The target was an HAD family hydrolase, or possibly one domain of it: MRSVSELVREFHEAFGLAARTRPAEVPPEVARHRQDLLEEEVSELGEAAAAGGLVEFAHELADVVYVAYGTALVHGIDLDAVLEEVHRANMSKLGPDGRPSLRSDGKVLKGDSYRAPDVAAVLRAQGWPEETQSQGGR

The starting binder was a nanobody, numbered here sequentially along the chain and not by an antibody scheme: EVQLVESGGGLVQAGGSLRLSCAASGFTFISGAFGWYRQAPGKQRVVVASIRSSGSRDYPDSVKGRFTISRDNAKNTVYLQMNSLKPEDTAVYYCAKVRRFRGGPEHWGQGTQVTVSS

The predicted pose of the binder on its target:
């Protein structure tokens, strides 16, 4: 089965749309265009949800995902790799036995195993050029 | 149901101005993107202005500087201000609700005739 990144890259390449391979910032007009596309499709998803009808809702939901992956390609981001790191962080809320840590009253605790996602490391592994400390002090 | 109703067309002399209106209903207007299109006799329907929910606008070179698209979110209305009109601007003008990711216009108005006499 082909990944969402592979499907969307094929579409971008076939239609002459940007499909970069290394993470980078883009010109403001490009960023605005991608943001506008995403916001429009999210709004259409909301309309479909309010109207009912599972078929159109599923179609709009898929469009939102497709546009989000398109935006990732425009920035040269491998979004599947970023999502894997986000997933690892979310699952790190479980204890070593694969269960959530519970207080005696049943409340779910964020255990000592939790580690926040390190997205910068994921981007660097994809070839993201690091910024100098002189500009941002980060 | 999405509905778009154009008005404001008519006969005008070259060099004159007209303002077209497009009243929209049946969807959440503030989130919508819109375009004005025109179709001259025997020609294909072509875009002459577009506006996004963000307010971002775009025009082809043929009308840039003469045409202005705008939106009034309180009145659920899209406008096309046309200045310095030329006989080649004669066409039926259509308002459309646009889904750019899905290839462009999905809902059309009935159209309004604009005729520019020399």
């Amino acid at each position: 089965m082909r990944s969402v990144s592979e499907l969307v890259r094929e579409f971008h390449e076939a239609f002459g749309l940007a499909a970069r391979t290394r993470p980078a910032e883009v010109p403001p007009e490009v960023a605005r265009h991608r943001q506008d596309l995403l916001e429009e499709e999210v709004s259409e998803l909301g309309e479909a949800a309010a109207a009912g009808g599972l078929v159109e809702f599923a179609h709009e939901l898929a469009d939102v995902v497709y546009v989000a992956y398109g935006t990732a390609l425009v920035h040269g981001i491998d979004l599947d790799a970023v999502l894997e790191e986000v997933h690892r962080a979310n699952m790190s809320k479980l204890g070593p036995d694969g269960r959530p840590s519970l207080r005696s009253d049943g409340k779910v605790l964020k255990g000592d195993s939790y580690r926040a996602p390190d997205v910068a490391a994921v981007l660097r592994a994809q070839g993201w050029p690091e910024e100098t400390q002189s500009q941002g002090g980060r | 149901e999405v509905q778009l109703v154009e008005s404001g067309g008519g006969l005008v002399q070259a060099g004159g101005s007209l303002r077209l209106s497009c009243a929209a209903s049946g969807f959440t207007f503030i989130s919508g993107a819109f375009g004005w299109y025109r179709q001259a006799p025997g020609k294909q329907r072509v875009v002459v202005a577009s506006i996004r929910s963000s307010g971002s606008r775009d025009y082809p070179d043929s009308v840039k500087g003469r045409f202005t698209i705008s939106r009034d979110n309180a009145k659920n209305t899209v406008y096309l201000q046309m200045n310095s009109l030329k006989p080649e601007d004669t066409a039926v003008y259509y308002c459309a609700k646009v889904r750019r990711f899905r290839g462009g216009p999905e809902h059309w108005g009935q159209g309004t005739q604009v005729t520019v006499s020399s």

All structures and outcomes were computed predictions, and nothing was measured in the lab.

The first variant made the substitution R52S in the binder's CDR2. Arg52 had no contacts that could be trusted, because the starting design could not be placed reliably on the target. Predicted affinity increased greatly, and the variant became the incumbent, the design on which further changes were made and judged. Ser52 lay against the target's Asp36 and hydrogen-bonded to it. Arginine might seem the natural partner for an aspartate, but there was probably room here only for a short side chain.

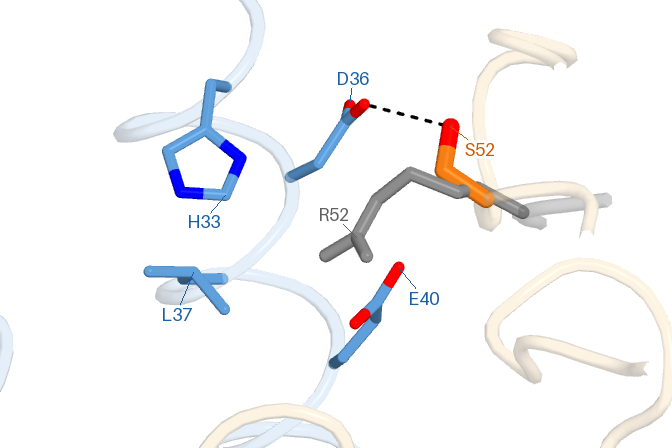
R52S is shown near target His33, Asp36, Leu37 and Glu40, with the old side chain in gray, the new one in orange and the target's residues in blue. Each close-up shows one of several predicted models, with close polar atoms joined by dashes; only those that persist from model to model count as bonds in the text.

R102K changed a CDR3 arginine that formed salt bridges with the target's Glu56, Glu60 and Asp63, and that both rested against and hydrogen-bonded to its His59. The substitution was predicted to weaken binding and was not kept. Lys102 only grazed Asp63. Elsewhere, binder Thr28 lost a backbone hydrogen bond to target Glu47, and binder Glu106 came near the like-charged target Glu44. Lysine kept the positive charge, but its single amino group probably could not reach several partners as arginine's broad guanidinium group had.

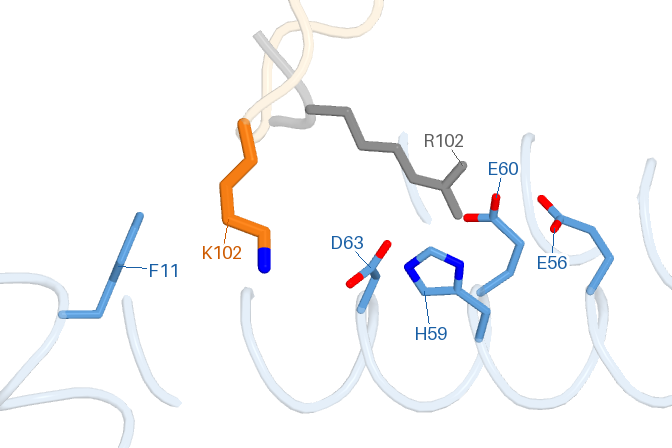
R102K is shown with target Glu56, His59, Glu60 and Asp63.

S52Y put an aromatic ring in place of the serine that hydrogen-bonded to target Asp36. The modelled interface deteriorated, so Ser52 stayed. Tyr52 made only glancing contact with target Asp36 and Glu40. Next door, binder Ser53 lost its hold on Glu40 and bonded to target Glu39 instead, while binder Arg100 gained a hydrogen bond to target His33. As with arginine, bulk at position 52 seemed to keep the loop from seating closely.

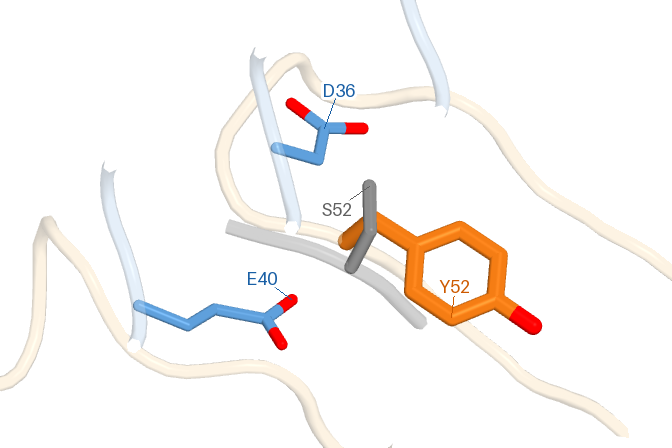
S52Y is shown beside target Asp36 and Glu40.

In CDR1, S31I replaced a serine that only brushed the target's Glu40 and Ser43. This was computed to be unfavorable, and the incumbent stood. Ile31 did pack against Ser43, but binder Ser54 lost its hydrogen bonds to target Arg32. A branched hydrophobic side chain on this polar surface may have shifted the binder, gaining contact in one loop at the expense of another.

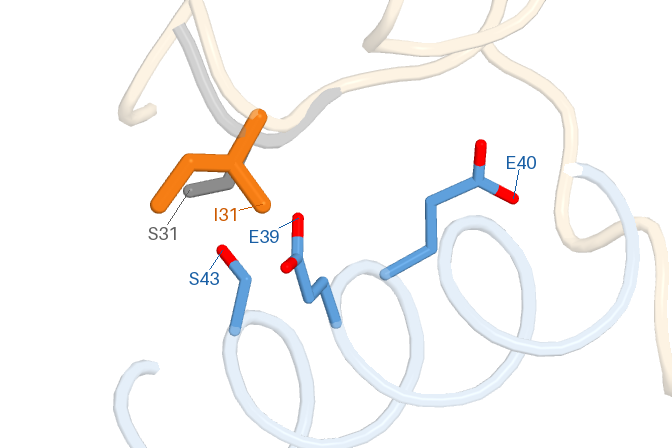
S31I is shown with target Glu39, Glu40 and Ser43.

R100Y altered a CDR3 arginine that lay against target Leu37 and formed a salt bridge with target Glu40. Predicted affinity decreased sharply, and the variant was dropped. The binder no longer had a dependable placement, so no new contacts could be read. Arginine had offered a flexible hydrocarbon stem to the leucine and a charged tip to the glutamate, and a rigid, neutral ring presumably could not fill both roles.

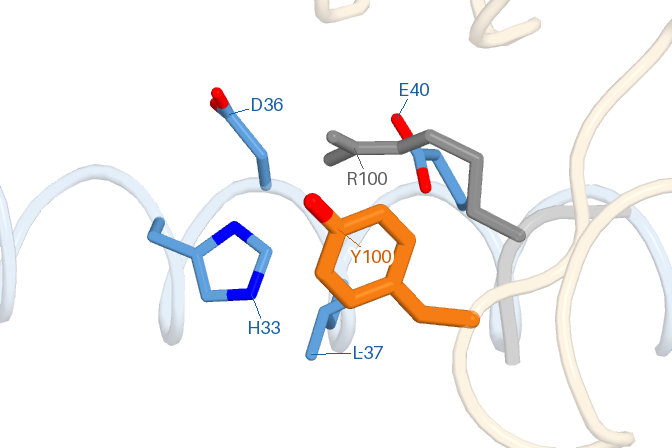
R100Y is shown among target His33, Asp36, Leu37 and Glu40.

R100K exchanged the same arginine, with its contacts to target Leu37 and Glu40, for lysine. It was predicted to destabilize the complex, and Arg100 was retained. Lys100 made just faint contact with Leu37 and no salt bridge to Glu40. Positive charge alone was apparently insufficient, and arginine's reach and shape probably mattered too.

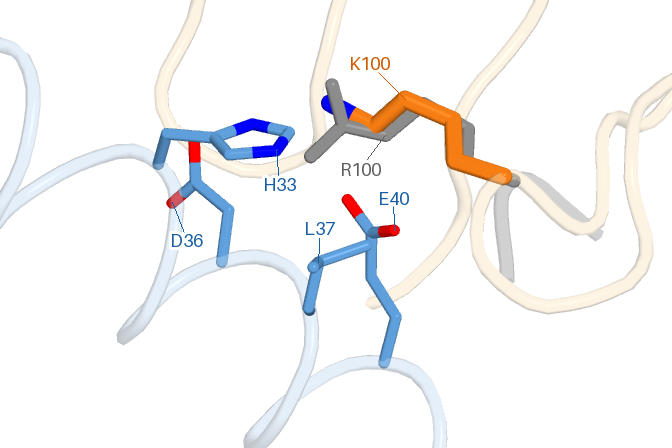
R100K is shown with target His33, Asp36, Leu37 and Glu40.

S54Q lengthened a CDR2 serine that hydrogen-bonded to the target's Arg32 and Asp36. The substitution was predicted to weaken binding and was set aside. Gln54 leaned on Asp36 and bonded to target Glu39, but the original hydrogen bonds were gone. Binder Ser53 also lost part of its contact with target Glu40, and binder Arg100 came away from target Leu37. The longer side chain seemed to reach its new partner only by disturbing the fit around it.

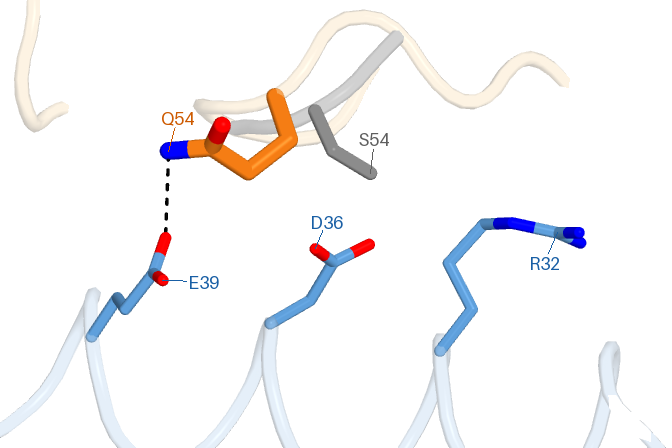
S54Q is shown near target Arg32, Asp36 and Glu39.

S31G removed the side chain of binder Ser31, which lightly touched target Glu40 and Ser43. The modelled interface improved, and this variant became the incumbent. Gly31 touched the same residues just as lightly, so the contacts did not explain the gain. Taken with the isoleucine result, it suggested that this position favored minimal bulk, or a backbone shape that glycine adopts easily.

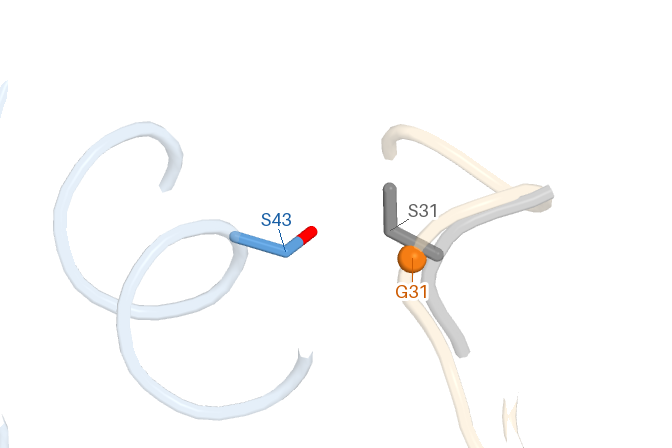
S31G is shown beside target Ser43.

The next variant combined G32K in CDR1 with S53R in CDR2. Gly32 had no persistent contact with the target, while Ser53 packed against target Glu40 and made both side-chain and backbone hydrogen bonds with it. Together the substitutions were predicted to strengthen binding, and both were carried forward. Lys32 hydrogen-bonded to target Ser43, lay along Glu44 and formed a salt bridge with Glu47. Arg53 kept the backbone bond to Glu40, spread across the neighboring surface and formed salt bridges with target Asp36 and Glu39. The added positive charge plausibly suited this acidic helix, even though binder Glu106 moved close to target Glu44. This variant alone could not show which substitution was responsible.

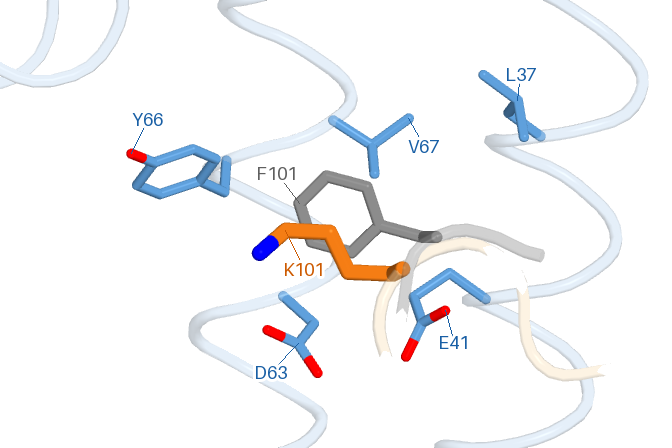
F101K is shown with target Leu37, Glu41, Asp63, Tyr66 and Val67.

Just before that pair, while the S31G design was still the incumbent, F101K had been tried in CDR3. Phe101 packed against the target's Glu41, Asp63, Tyr66 and Val67. The substitution was computed to be highly unfavorable and was not carried into the pair. No reliable placement of the binder remained. Despite the acids nearby, this spot probably needed a broad nonpolar ring against Tyr66 and Val67, which a slender, charged lysine could not supply.

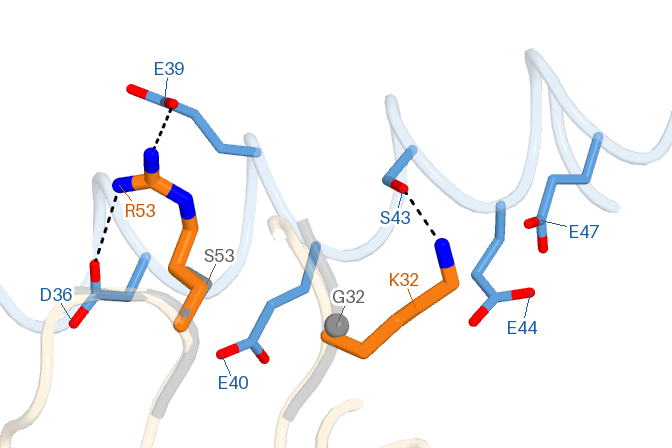
G32K and S53R are shown with target Asp36, Glu39, Glu40, Ser43, Glu44 and Glu47.

K32R and S52T were then made together on the incumbent carrying Lys32 and Arg53. Lys32 contacted the target's Ser43, Glu44 and Glu47, and Ser52 bonded to its Asp36. Predicted affinity decreased, and neither substitution was kept. Arg32 formed salt bridges with both Glu44 and Glu47, Thr52 preserved the serine's contacts, and binder Arg100 gained a hydrogen bond to target His33. These contacts gave no evident reason for the decline, and it could not be assigned to either substitution alone.

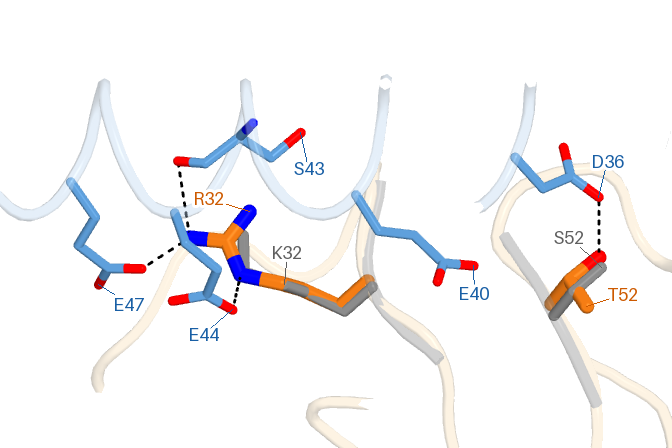
K32R and S52T are shown with target Asp36, Glu40, Ser43, Glu44 and Glu47.

P105V changed a CDR3 proline that made no lasting contact with the target. It was predicted to stabilize the complex and joined the incumbent. Val105 also stayed clear of the target, but binder Lys32 now packed against target Ser43 and Glu47 as well. The effect was presumably indirect: releasing proline's backbone constraint may have let the loops settle more closely.

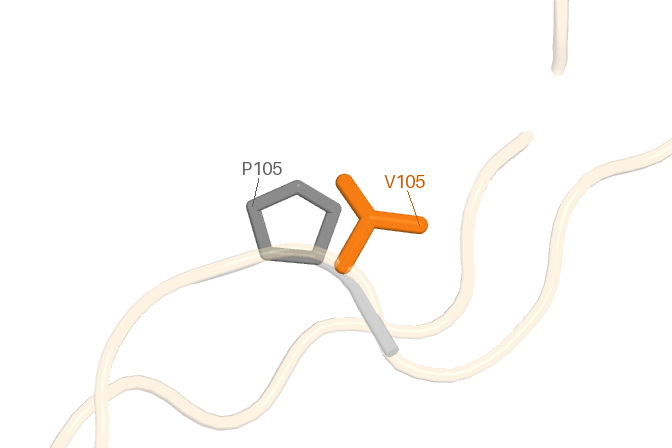
P105V is shown with no target residue near enough to be drawn.

S56T added a methyl group to a CDR2 serine that skimmed target Arg32 and Asp36. Predicted affinity was essentially unchanged, so the incumbent kept Ser56. Thr56 formed a hydrogen bond to Arg32, but such a bond at the rim of an interface may be worth little more than the bonds to water it replaces.

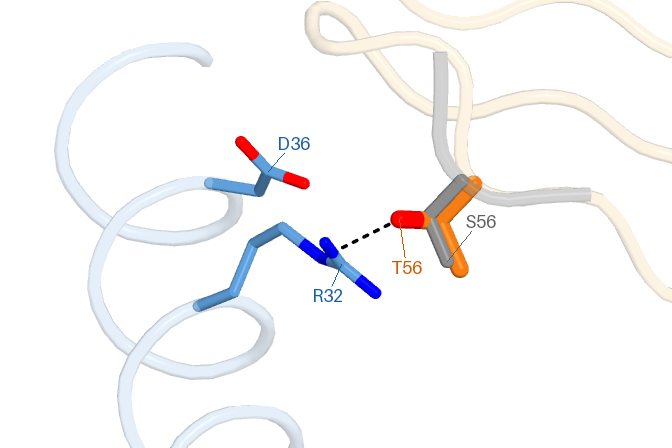
S56T is shown near target Arg32 and Asp36.

Another variant paired S56T with R100G, changing both the serine near target Arg32 and Asp36 and the arginine that engaged target Leu37 and Glu40. The modelled interface deteriorated, and the pair was discarded. Thr56 again bonded to Arg32, while Gly100 offered only a backbone hydrogen bond to Glu40. Binder Lys32 also lost its packing against target Ser43 and Glu47. Since S56T alone had been neutral, losing the arginine was the likelier cause.

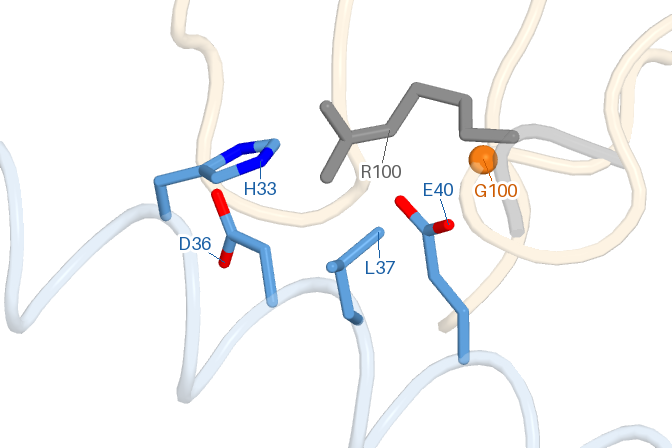
R100G is shown with target His33, Asp36, Leu37 and Glu40.

R53S restored the original serine in place of an arginine that formed salt bridges with target Asp36 and Glu39 and lay against Glu40. The reversal was computed to be about neutral, and Arg53 remained in the incumbent. Ser53 recovered its earlier contacts with Glu40, and binder Ile30 gained a backbone hydrogen bond to target Ser43. The two residues seemed to offer comparable ways of holding this stretch of helix. That pointed to G32K as the main source of the earlier paired gain, although Val105 had been added in between.

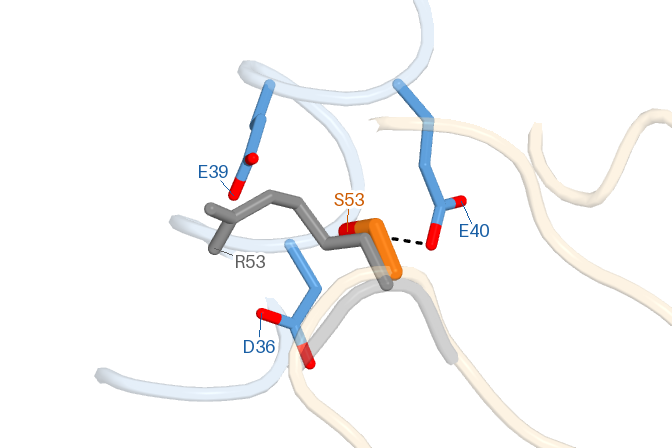
R53S is shown beside target Asp36, Glu39 and Glu40.

R100G was also tried alone, removing the side chain that rested on target Leu37 and paired with target Glu40. It was predicted to weaken binding, and the incumbent was unchanged. Gly100 scarcely reached either residue, and binder Lys32 again lost packing against target Ser43 and Glu47. With tyrosine, lysine and glycine all falling short, position 100 appeared to depend on arginine's particular combination of length, shape and charge.

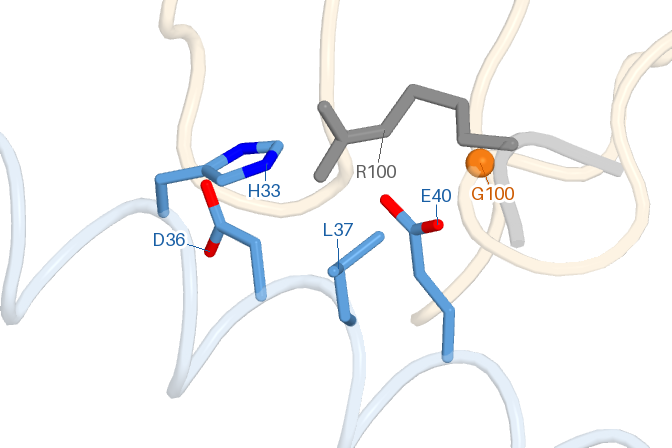
R100G on its own is shown among target His33, Asp36, Leu37 and Glu40.

The best design overall carried S31G, G32K, R52S, S53R and P105V. Its interface was modelled with confidence, and its predicted binding was far better than that of the starting nanobody.

Its sequence was: EVQLVESGGGLVQAGGSLRLSCAASGFTFIGKAFGWYRQAPGKQRVVVASISRSGSRDYPDSVKGRFTISRDNAKNTVYLQMNSLKPEDTAVYYCAKVRRFRGGVEHWGQGTQVTVSS

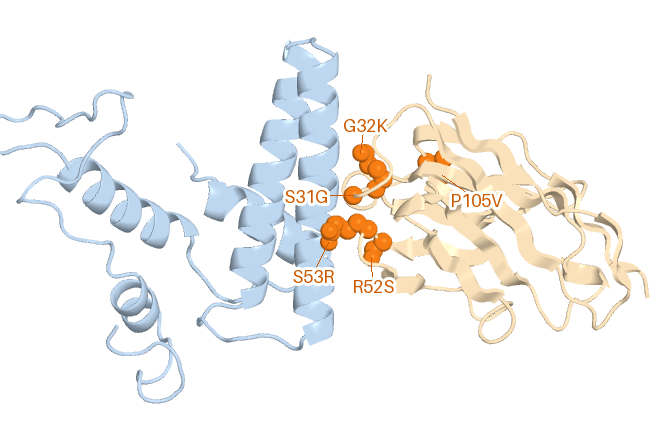
The whole final complex is shown with the target in pale blue, the binder in pale orange and the side chains that differ from the start as orange spheres.

Overall, the predictions favored a binder that met this target's acidic helices with well-placed positive side chains around an aromatic anchor. In CDR3, Phe101 supplied that anchor against target Tyr66 and Val67. Arginine was preferred at position 100, facing target Leu37 and Glu40, and at position 102, facing target His59, Glu60 and Asp63. Binder Lys97 paired with target Glu44, and binder Arg99 with target Glu41, Glu44 and Glu60, though neither position was varied. Valine was preferred to proline at position 105, apparently indirectly.

In CDR1, the predictions favored glycine at position 31 and a lysine at 32 reaching target Glu47, which binder Thr28 also hydrogen-bonded. In CDR2, they favored small serines at 52 and 54 for bonding to target Asp36, while 53 accepted serine or arginine and 56 accepted serine or threonine. They argued against bulk at positions 31, 52 and 54, against treating lysine as interchangeable with arginine at 100 and 102, and against trading the ring of Phe101 for one more positive charge.